Scientist: The target is a DUF2141 domain-containing protein from Alphaproteobacteria: MLANAATIPSTPDLGKAEGRCRPDEAGSSFEVQVKGLKDRIGTLKLEVYPANNTDFLADDNVLVSAGKTFRRVEVPVPASGPVRLCVRVPGPGDYAVSLLHDRDGNRKFGWRIDGIGFAGNPRLGFSKPSAEKASASVGSGPKTISIVMNYRRGLGVAPLASK

The starting nanobody, numbered sequentially along its chain, is: EVQLVESGGGLVQPGGSLTLSCAASGFTISDYIMAWYRQAPGKKRELVANIDEEGDTEYMKSVKGRFTISRDNAKNSVYLQMNSLRAEDTAVYYCAAIENILSDAYWGQGTLVTVSS

Folding the sequences together gives this model.
Amino acid sequence: MLANAATIPSTPDLGKAEGRCRPDEAGSSFEVQVKGLKDRIGTLKLEVYPANNTDFLADDNVLVSAGKTFRRVEVPVPASGPVRLCVRVPGPGDYAVSLLHDRDGNRKFGWRIDGIGFAGNPRLGFSKPSAEKASASVGSGPKTISIVMNYRRGLGVAPLASK
Amino acid sequence: EVQLVESGGGLVQPGGSLTLSCAASGFTISDYIMAWYRQAPGKKRELVANIDEEGDTEYMKSVKGRFTISRDNAKNSVYLQMNSLRAEDTAVYYCAAIENILSDAYWGQGTLVTVSS
């Protein structure tokens, strides 16, 4: 017997159907206000995880195969105006939330992940935050949170307005 | 299997020098930020120096000008040249490899540096 637990492939669409908000969403969801973007190029990828260190930032197919929370919203950065994303979650509770600003491969950066933010806006440096510090709580209806984006500053990451 | 192995630690008098080496296996360091940390008895582990994929470096204040971190991607190795050693530099020194902020770091087992008269 050689079967492994996580057998489905990882795909870009995992978690998107479950995470899609309806018009005037009234259920458990986050409305994420994105602050501090470096520019308006590329895409934003919002992801929701269980609020524990084992599952936070784990592979999407592993989480989905195990029946654990994973949600994804991926959109181009709007050219102007306020930037807001909506993601549905399974119900009331605590969830870890990440937001990636992928500024594309056309620049001279060798690194695709160029901006990163988390719920709770924890101070970042060289390591990912704990799930607790990257989480937000939601009840049975929508919860508004702000995520301030961080970018490479020296050998770590920080908000552009940070000193 | 991913492994980082430090070497070059030992006993040295104040004012002396040591070179620490960190050899990586099971992965290629070229896309990693490499770092040296140290931990003295009863103290928290602290960042000593790091070097990014492009060779840019940062140092903690107390070692700047005395320590030099370098990398040799062809040998899959990172080095810490420690000069003008002081008693407060006594610690176990650890090599770490950091792919990005979203990943856990890889750690070595450490090498002991003792600076004593």
């Amino acid at each position: 017997m050689l079967a492994n637990a996580a057998t489905i492939p990882s795909t870009p669409d995992l978690g998107k159907a479950e995470g899609r908000c309806r018009p005037d969403e009234a259920g458990s969801s986050f409305e994420v206000q994105v602050k501090g973007l470096k520019d308006r190029i590329g895409t934003l990828k919002l992801e929701v995880y269980p609020a524990n260190n084992t599952d936070f930032l784990a592979d999407d197919n592993v989480l989905v195969s195990a029946g654990k929370t994973f949600r994804r919203v991926e959109v181009p950065v709007p050219a102007s105006g306020p930037v807001r994303l909506c993601v549905r979650v399974p119900g009331p509770g605590d969830y870890a939330v990440s937001l990636l600003h992928d500024r594309d491969g056309n620049r001279k950066f060798g690194w695709r992940i160029d901006g990163i933010g988390f719920a709770g806006n924890p101070r970042l440096g060289f390591s990912k935050p704990s799930a607790e510090k990257a989480s937000a709580s939601v009840g049975s209806g929508p919860k508004t949170i702000s995520i301030v984006m961080n970018y490479r500053r020296g050998l770590g990451v920080a908000p552009l307005a940070s000193k | 299997e991913v492994q980082l192995v430090e070497s070059g630690g030992g006993l040295v008098q104040p004012g002396g020098s040591l070179t620490l080496s960190c050899a990586a296996s099971g992965f290629t360091i070229s896309d990693y930020i490499m770092a040296w940390y140290r931990q003295a008895p009863g103290k928290k582990r602290e960042l000593v120096a790091n070097i990014d994929e492009e060779g840019d470096t940062e140092y903690m204040k107390s070692v700047k000008g005395r320590f030099t971190i370098s990398r040799d991607n062809a040998k899959n190795s990172v080095y810490l040249q420690m000069n003008s050693l002081r008693a407060e530099d006594t610690a176990v020194y650890y090599c770490a490899a950091i792919e990005n902020i979203l990943s856990d770091a890889y750690w070595g087992q450490g090498t002991l540096v003792t600076v004593s008269s």

All structures and binding outcomes here are computed predictions, not measurements.

What happens with D52->N in the nanobody's CDR2 and I101->V in CDR3?

Colleague: The pair is predicted to be harmful, so the start remains the running best. One swap removes a negative charge and the other shortens a hydrophobic side chain, but neither design has a reliable pose to show which matters.

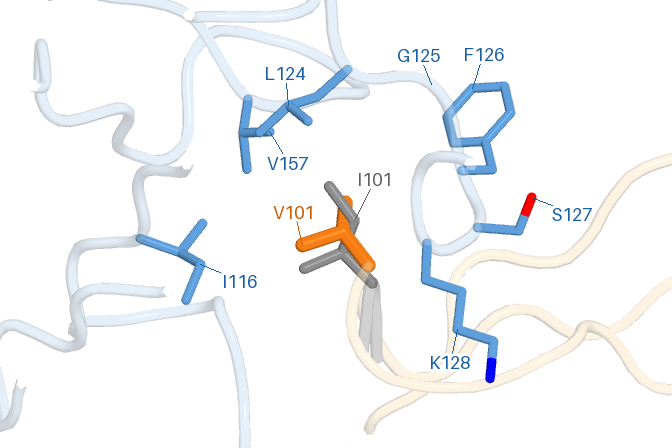
I101->V near target residues including I116, F126 and V157, with the old side chain gray, the new one orange and the target's residues blue. Here and below, any dashes link polar atoms that lie close in one sampled model; the description keeps to bonds found in a majority of the models.

Scientist: What about I33->V in CDR1?

Colleague: It is predicted to be harmless but brings no gain, so I33 stays. With or without that methyl group, the nanobody's placement is uncertain.

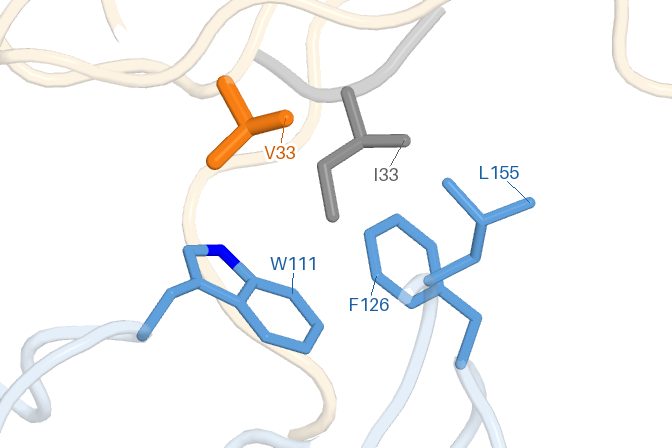
I33->V with target W111, F126 and L155.

Scientist: And D52->E together with I101->H?

Colleague: They are predicted to destabilize the complex and are dropped. The acid gets longer, and a polar ring replaces a hydrocarbon side chain. There are no trustworthy contacts to explain the loss.

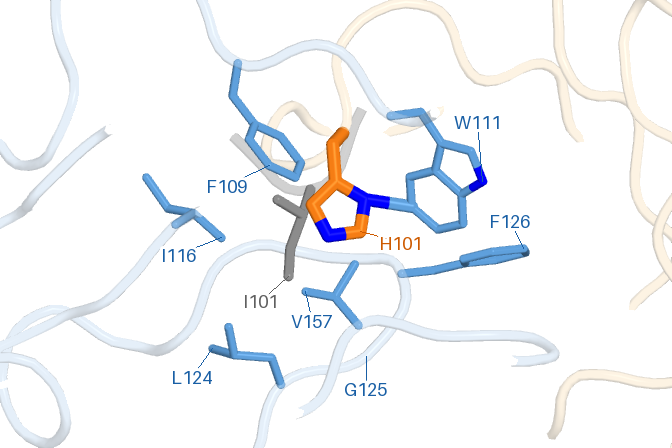
I101->H among target residues including F109, W111, I116 and F126.

Scientist: How does E53->D in CDR2 fare?

Colleague: Stability is predicted to stay about the same, so the running best is unchanged. The charge survives on a shorter side chain, and the pose remains unresolved.

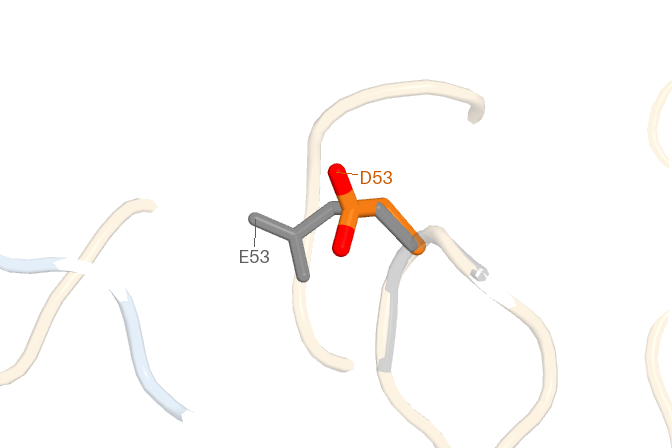
E53->D, with the old binder laid onto the new pose and no target residue close enough to draw.

Scientist: What does E99->R in CDR3 do?

Colleague: This charge reversal is predicted to be harmful, and E99 stays. Without a dependable pose, it is unclear whether the cost lies at the interface or within the loop.

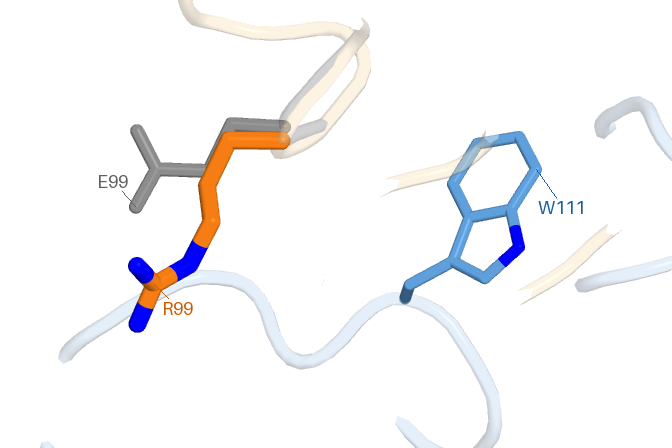
E99->R with target W111.

Scientist: And next door, N100->Q?

Colleague: That is predicted to destabilize the complex relative to the start, so it is left out. Glutamine carries the same amide one carbon farther out, but the modelled placement is too uncertain to say why that hurts.

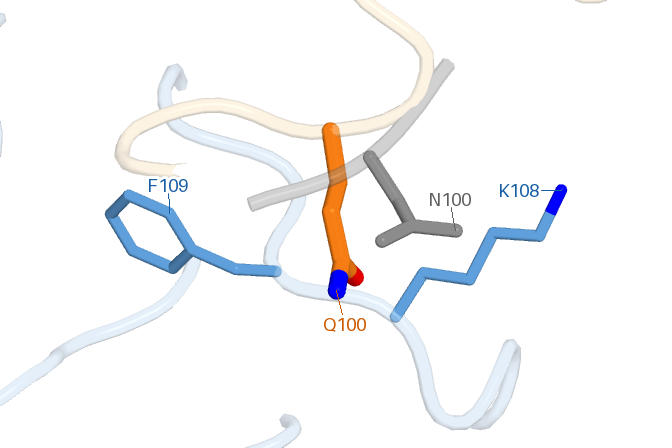
N100->Q with target K108 and F109, the old binder laid onto the new pose.

Scientist: What about E58->A in CDR2 with D104->E in CDR3?

Colleague: Together they are predicted to stabilize the complex greatly, and this design becomes the running best. A well-defined pose now appears, with A58 resting against the target's loop residues G154 and L155, and E104 just grazing target K128. Glycine has no side chain, so a small alanine may fit close to that backbone where a long, charged glutamate would not. The swaps come together, though, so neither can take the credit alone.

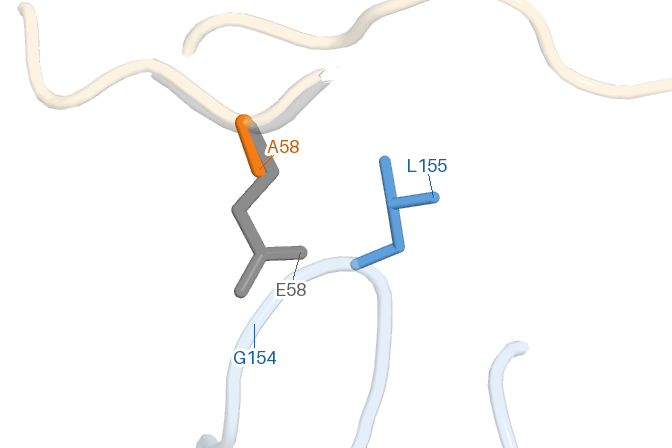
E58->A with target G154 and L155, the old binder laid onto the new pose.

Scientist: Building on that design, what does E54->Q in CDR2 do?

Colleague: It is predicted to be helpful and joins the running best. Both glutamate and glutamine lie against target R112, so the contacts don't explain the gain. An acid beside arginine looks attractive, but E54 makes no salt bridge there, and a neutral amide of similar size keeps the contact.

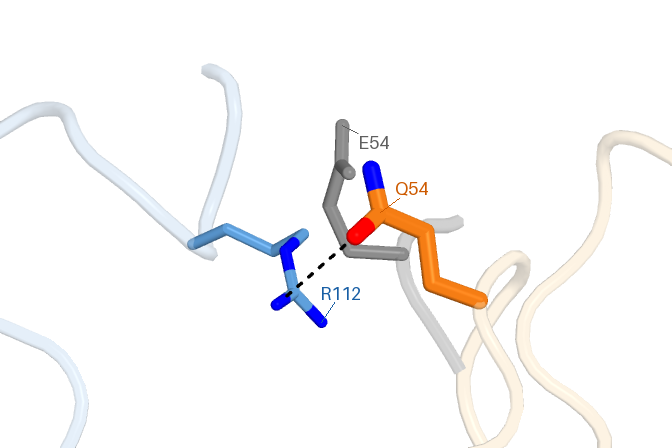
E54->Q with target R112.

Scientist: How about E53->W?

Colleague: That swap is predicted to destabilize the complex severely, so E53 stays. Glutamate only brushes target W111, and with tryptophan the nanobody no longer has a clear placement. Since aspartate is tolerated in the starting design, the trouble may be the added bulk, the lost charge or both.

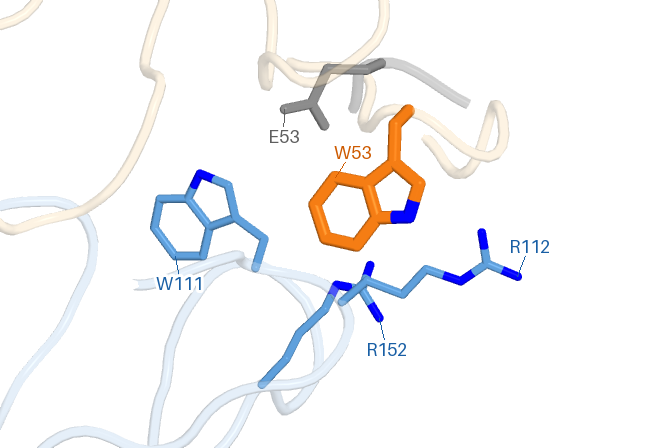
E53->W with target W111, R112 and R152.

Scientist: What happens with I33->P?

Colleague: It is predicted to be very harmful and is discarded. I33 sits against the aromatic target residues W111 and F126, while the proline design has no reliable pose. Proline restricts the backbone and lacks its amide hydrogen, so it may distort CDR1 as well as give up hydrophobic contact.

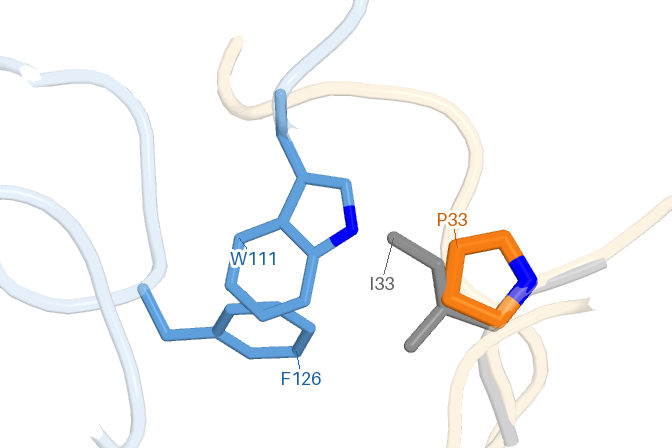
I33->P with target W111 and F126, the variant laid onto the earlier design's pose.

Scientist: And Q54->W combined with A58->I?

Colleague: These are predicted to destabilize the complex sharply, and neither is kept. Beforehand, Q54 meets target R112 and A58 meets target G154 and L155; afterward, the pose is uncertain. Both swaps add bulk, so crowding is plausible, but it could arise at either position.

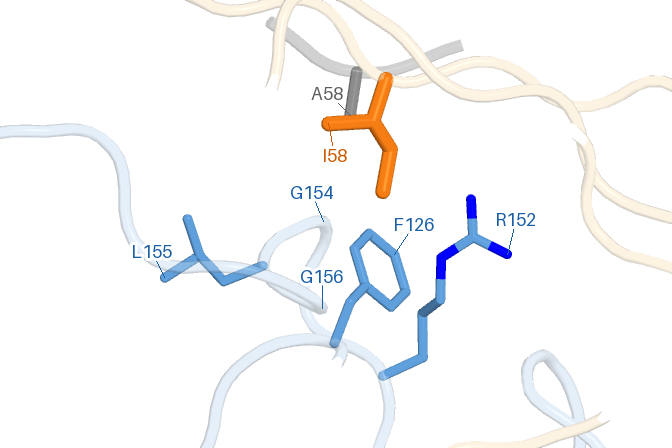
A58->I with target residues including F126, G154 and L155.

Scientist: What about I33->F with Q54->E?

Colleague: The combination is predicted to be very harmful, leaving the running best as it is. The defined pose disappears, so the contacts of I33 with target W111 and F126, and of Q54 with target R112, can no longer be traced. Restoring E54 undoes an earlier gain, but this loss is larger, suggesting that phenylalanine also fits poorly against those rings.

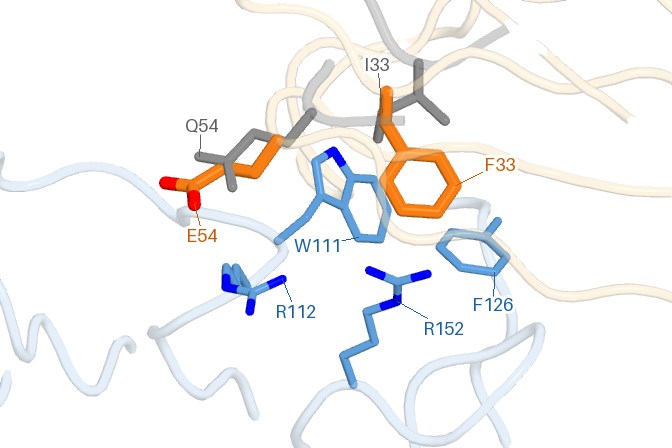
I33->F and Q54->E with target W111, R112, F126 and R152.

Scientist: How do A35->W in CDR1 and Y59->F in CDR2 fare?

Colleague: They are predicted to destabilize the complex greatly, so both are dropped. A35 lightly touches target F126 and Y59 skims target L155, whereas the new design cannot be placed with confidence. Tryptophan may be too large for the space, though the loss of tyrosine's hydroxyl could also contribute.

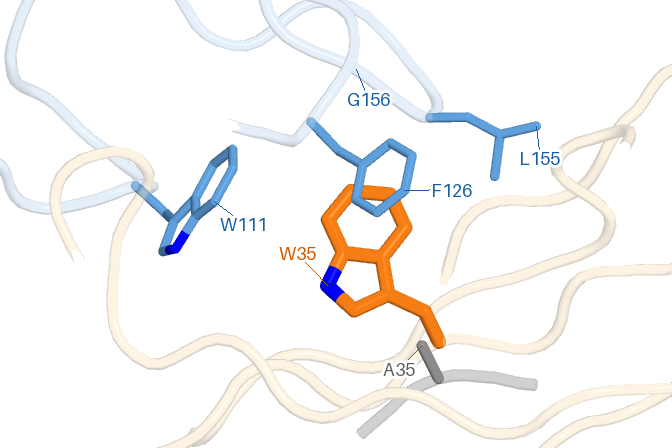
A35->W with target W111, F126, L155 and G156.

Scientist: What does I98->K in CDR3 do?

Colleague: It is predicted to stabilize the complex and is carried into the running best. Isoleucine lies against target F126; lysine keeps that contact and adds a hydrogen bond to the F126 backbone. Its hydrocarbon stem can cover a ring while its amine reaches a carbonyl, which probably suits this loop. Contacts also appear elsewhere: binder N50 with target F126, binder I101 with target W111, and binder L102 with target L57.

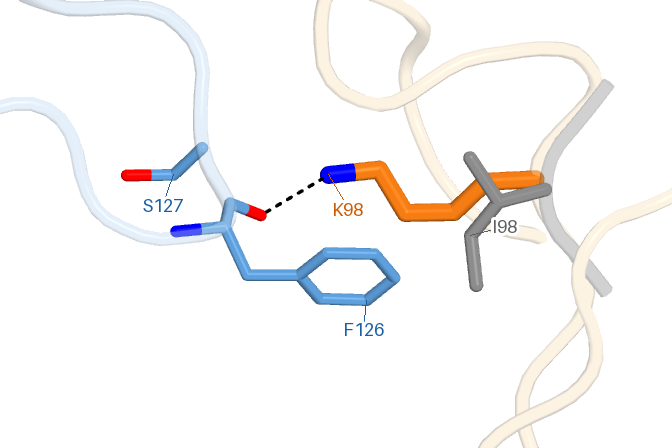
I98->K with target F126 and S127.

Scientist: And A35->F on its own?

Colleague: That is predicted to be very harmful, so A35 stays. Phenylalanine presses against target F126, which alanine hardly reaches, but binder N50 loses its contact with F126 and binder L102 loses target I116. The ring may wedge the surfaces apart, making a local contact at the expense of the wider fit.

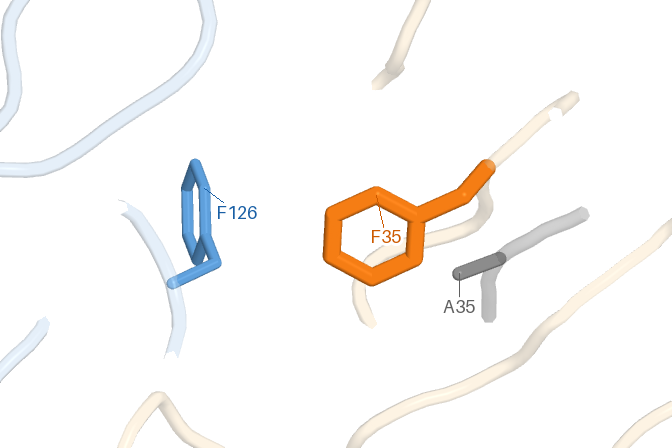
A35->F with target F126.

Scientist: Which design is best overall?

Colleague: The one carrying E54->Q, E58->A, I98->K and D104->E, which has a confidently modelled interface and is predicted to form a far more stable complex than the start: EVQLVESGGGLVQPGGSLTLSCAASGFTISDYIMAWYRQAPGKKRELVANIDEQGDTAYMKSVKGRFTISRDNAKNSVYLQMNSLRAEDTAVYYCAAKENILSEAYWGQGTLVTVSS

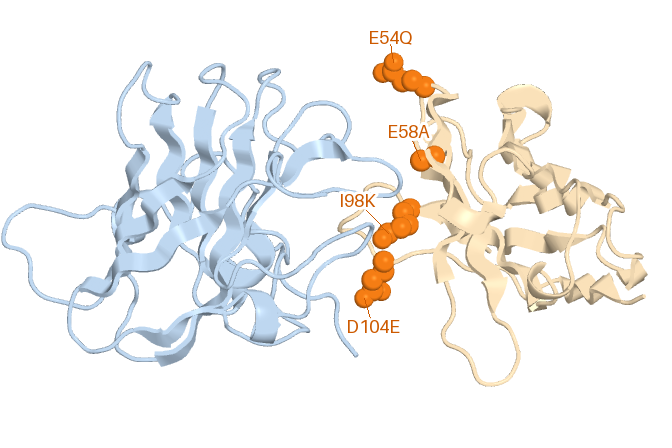
The whole final complex, with the target pale blue, the binder pale orange and side chains that differ from the start as orange spheres.

Scientist: So what does this target want from a binder?

Colleague: The predictions favor hydrophobic cover around target W111 and F126. Binder I33 and I101 touch both, with I101 also reaching target F109 and V157. Binder L102 meets target L57, F109, I116, F118 and K128, while framework L47 lies against target F126 and L155.

Polar side chains complete the fit. Binder N50 and K98 hydrogen-bond to the target backbone at L155 and F126, respectively. Binder acids D52 and D56 form salt bridges with target R112, and D52 also pairs with target R152, yet neutral glutamine is preferred to glutamate at binder position 54.

The predictions also favor keeping alanine at binder positions 35 and 58, although the evidence for 58 comes only from paired swaps. They argue against large rings at 35 or 53, proline and probably phenylalanine at 33, and, with less structural support, arginine at 99 or glutamine at 100.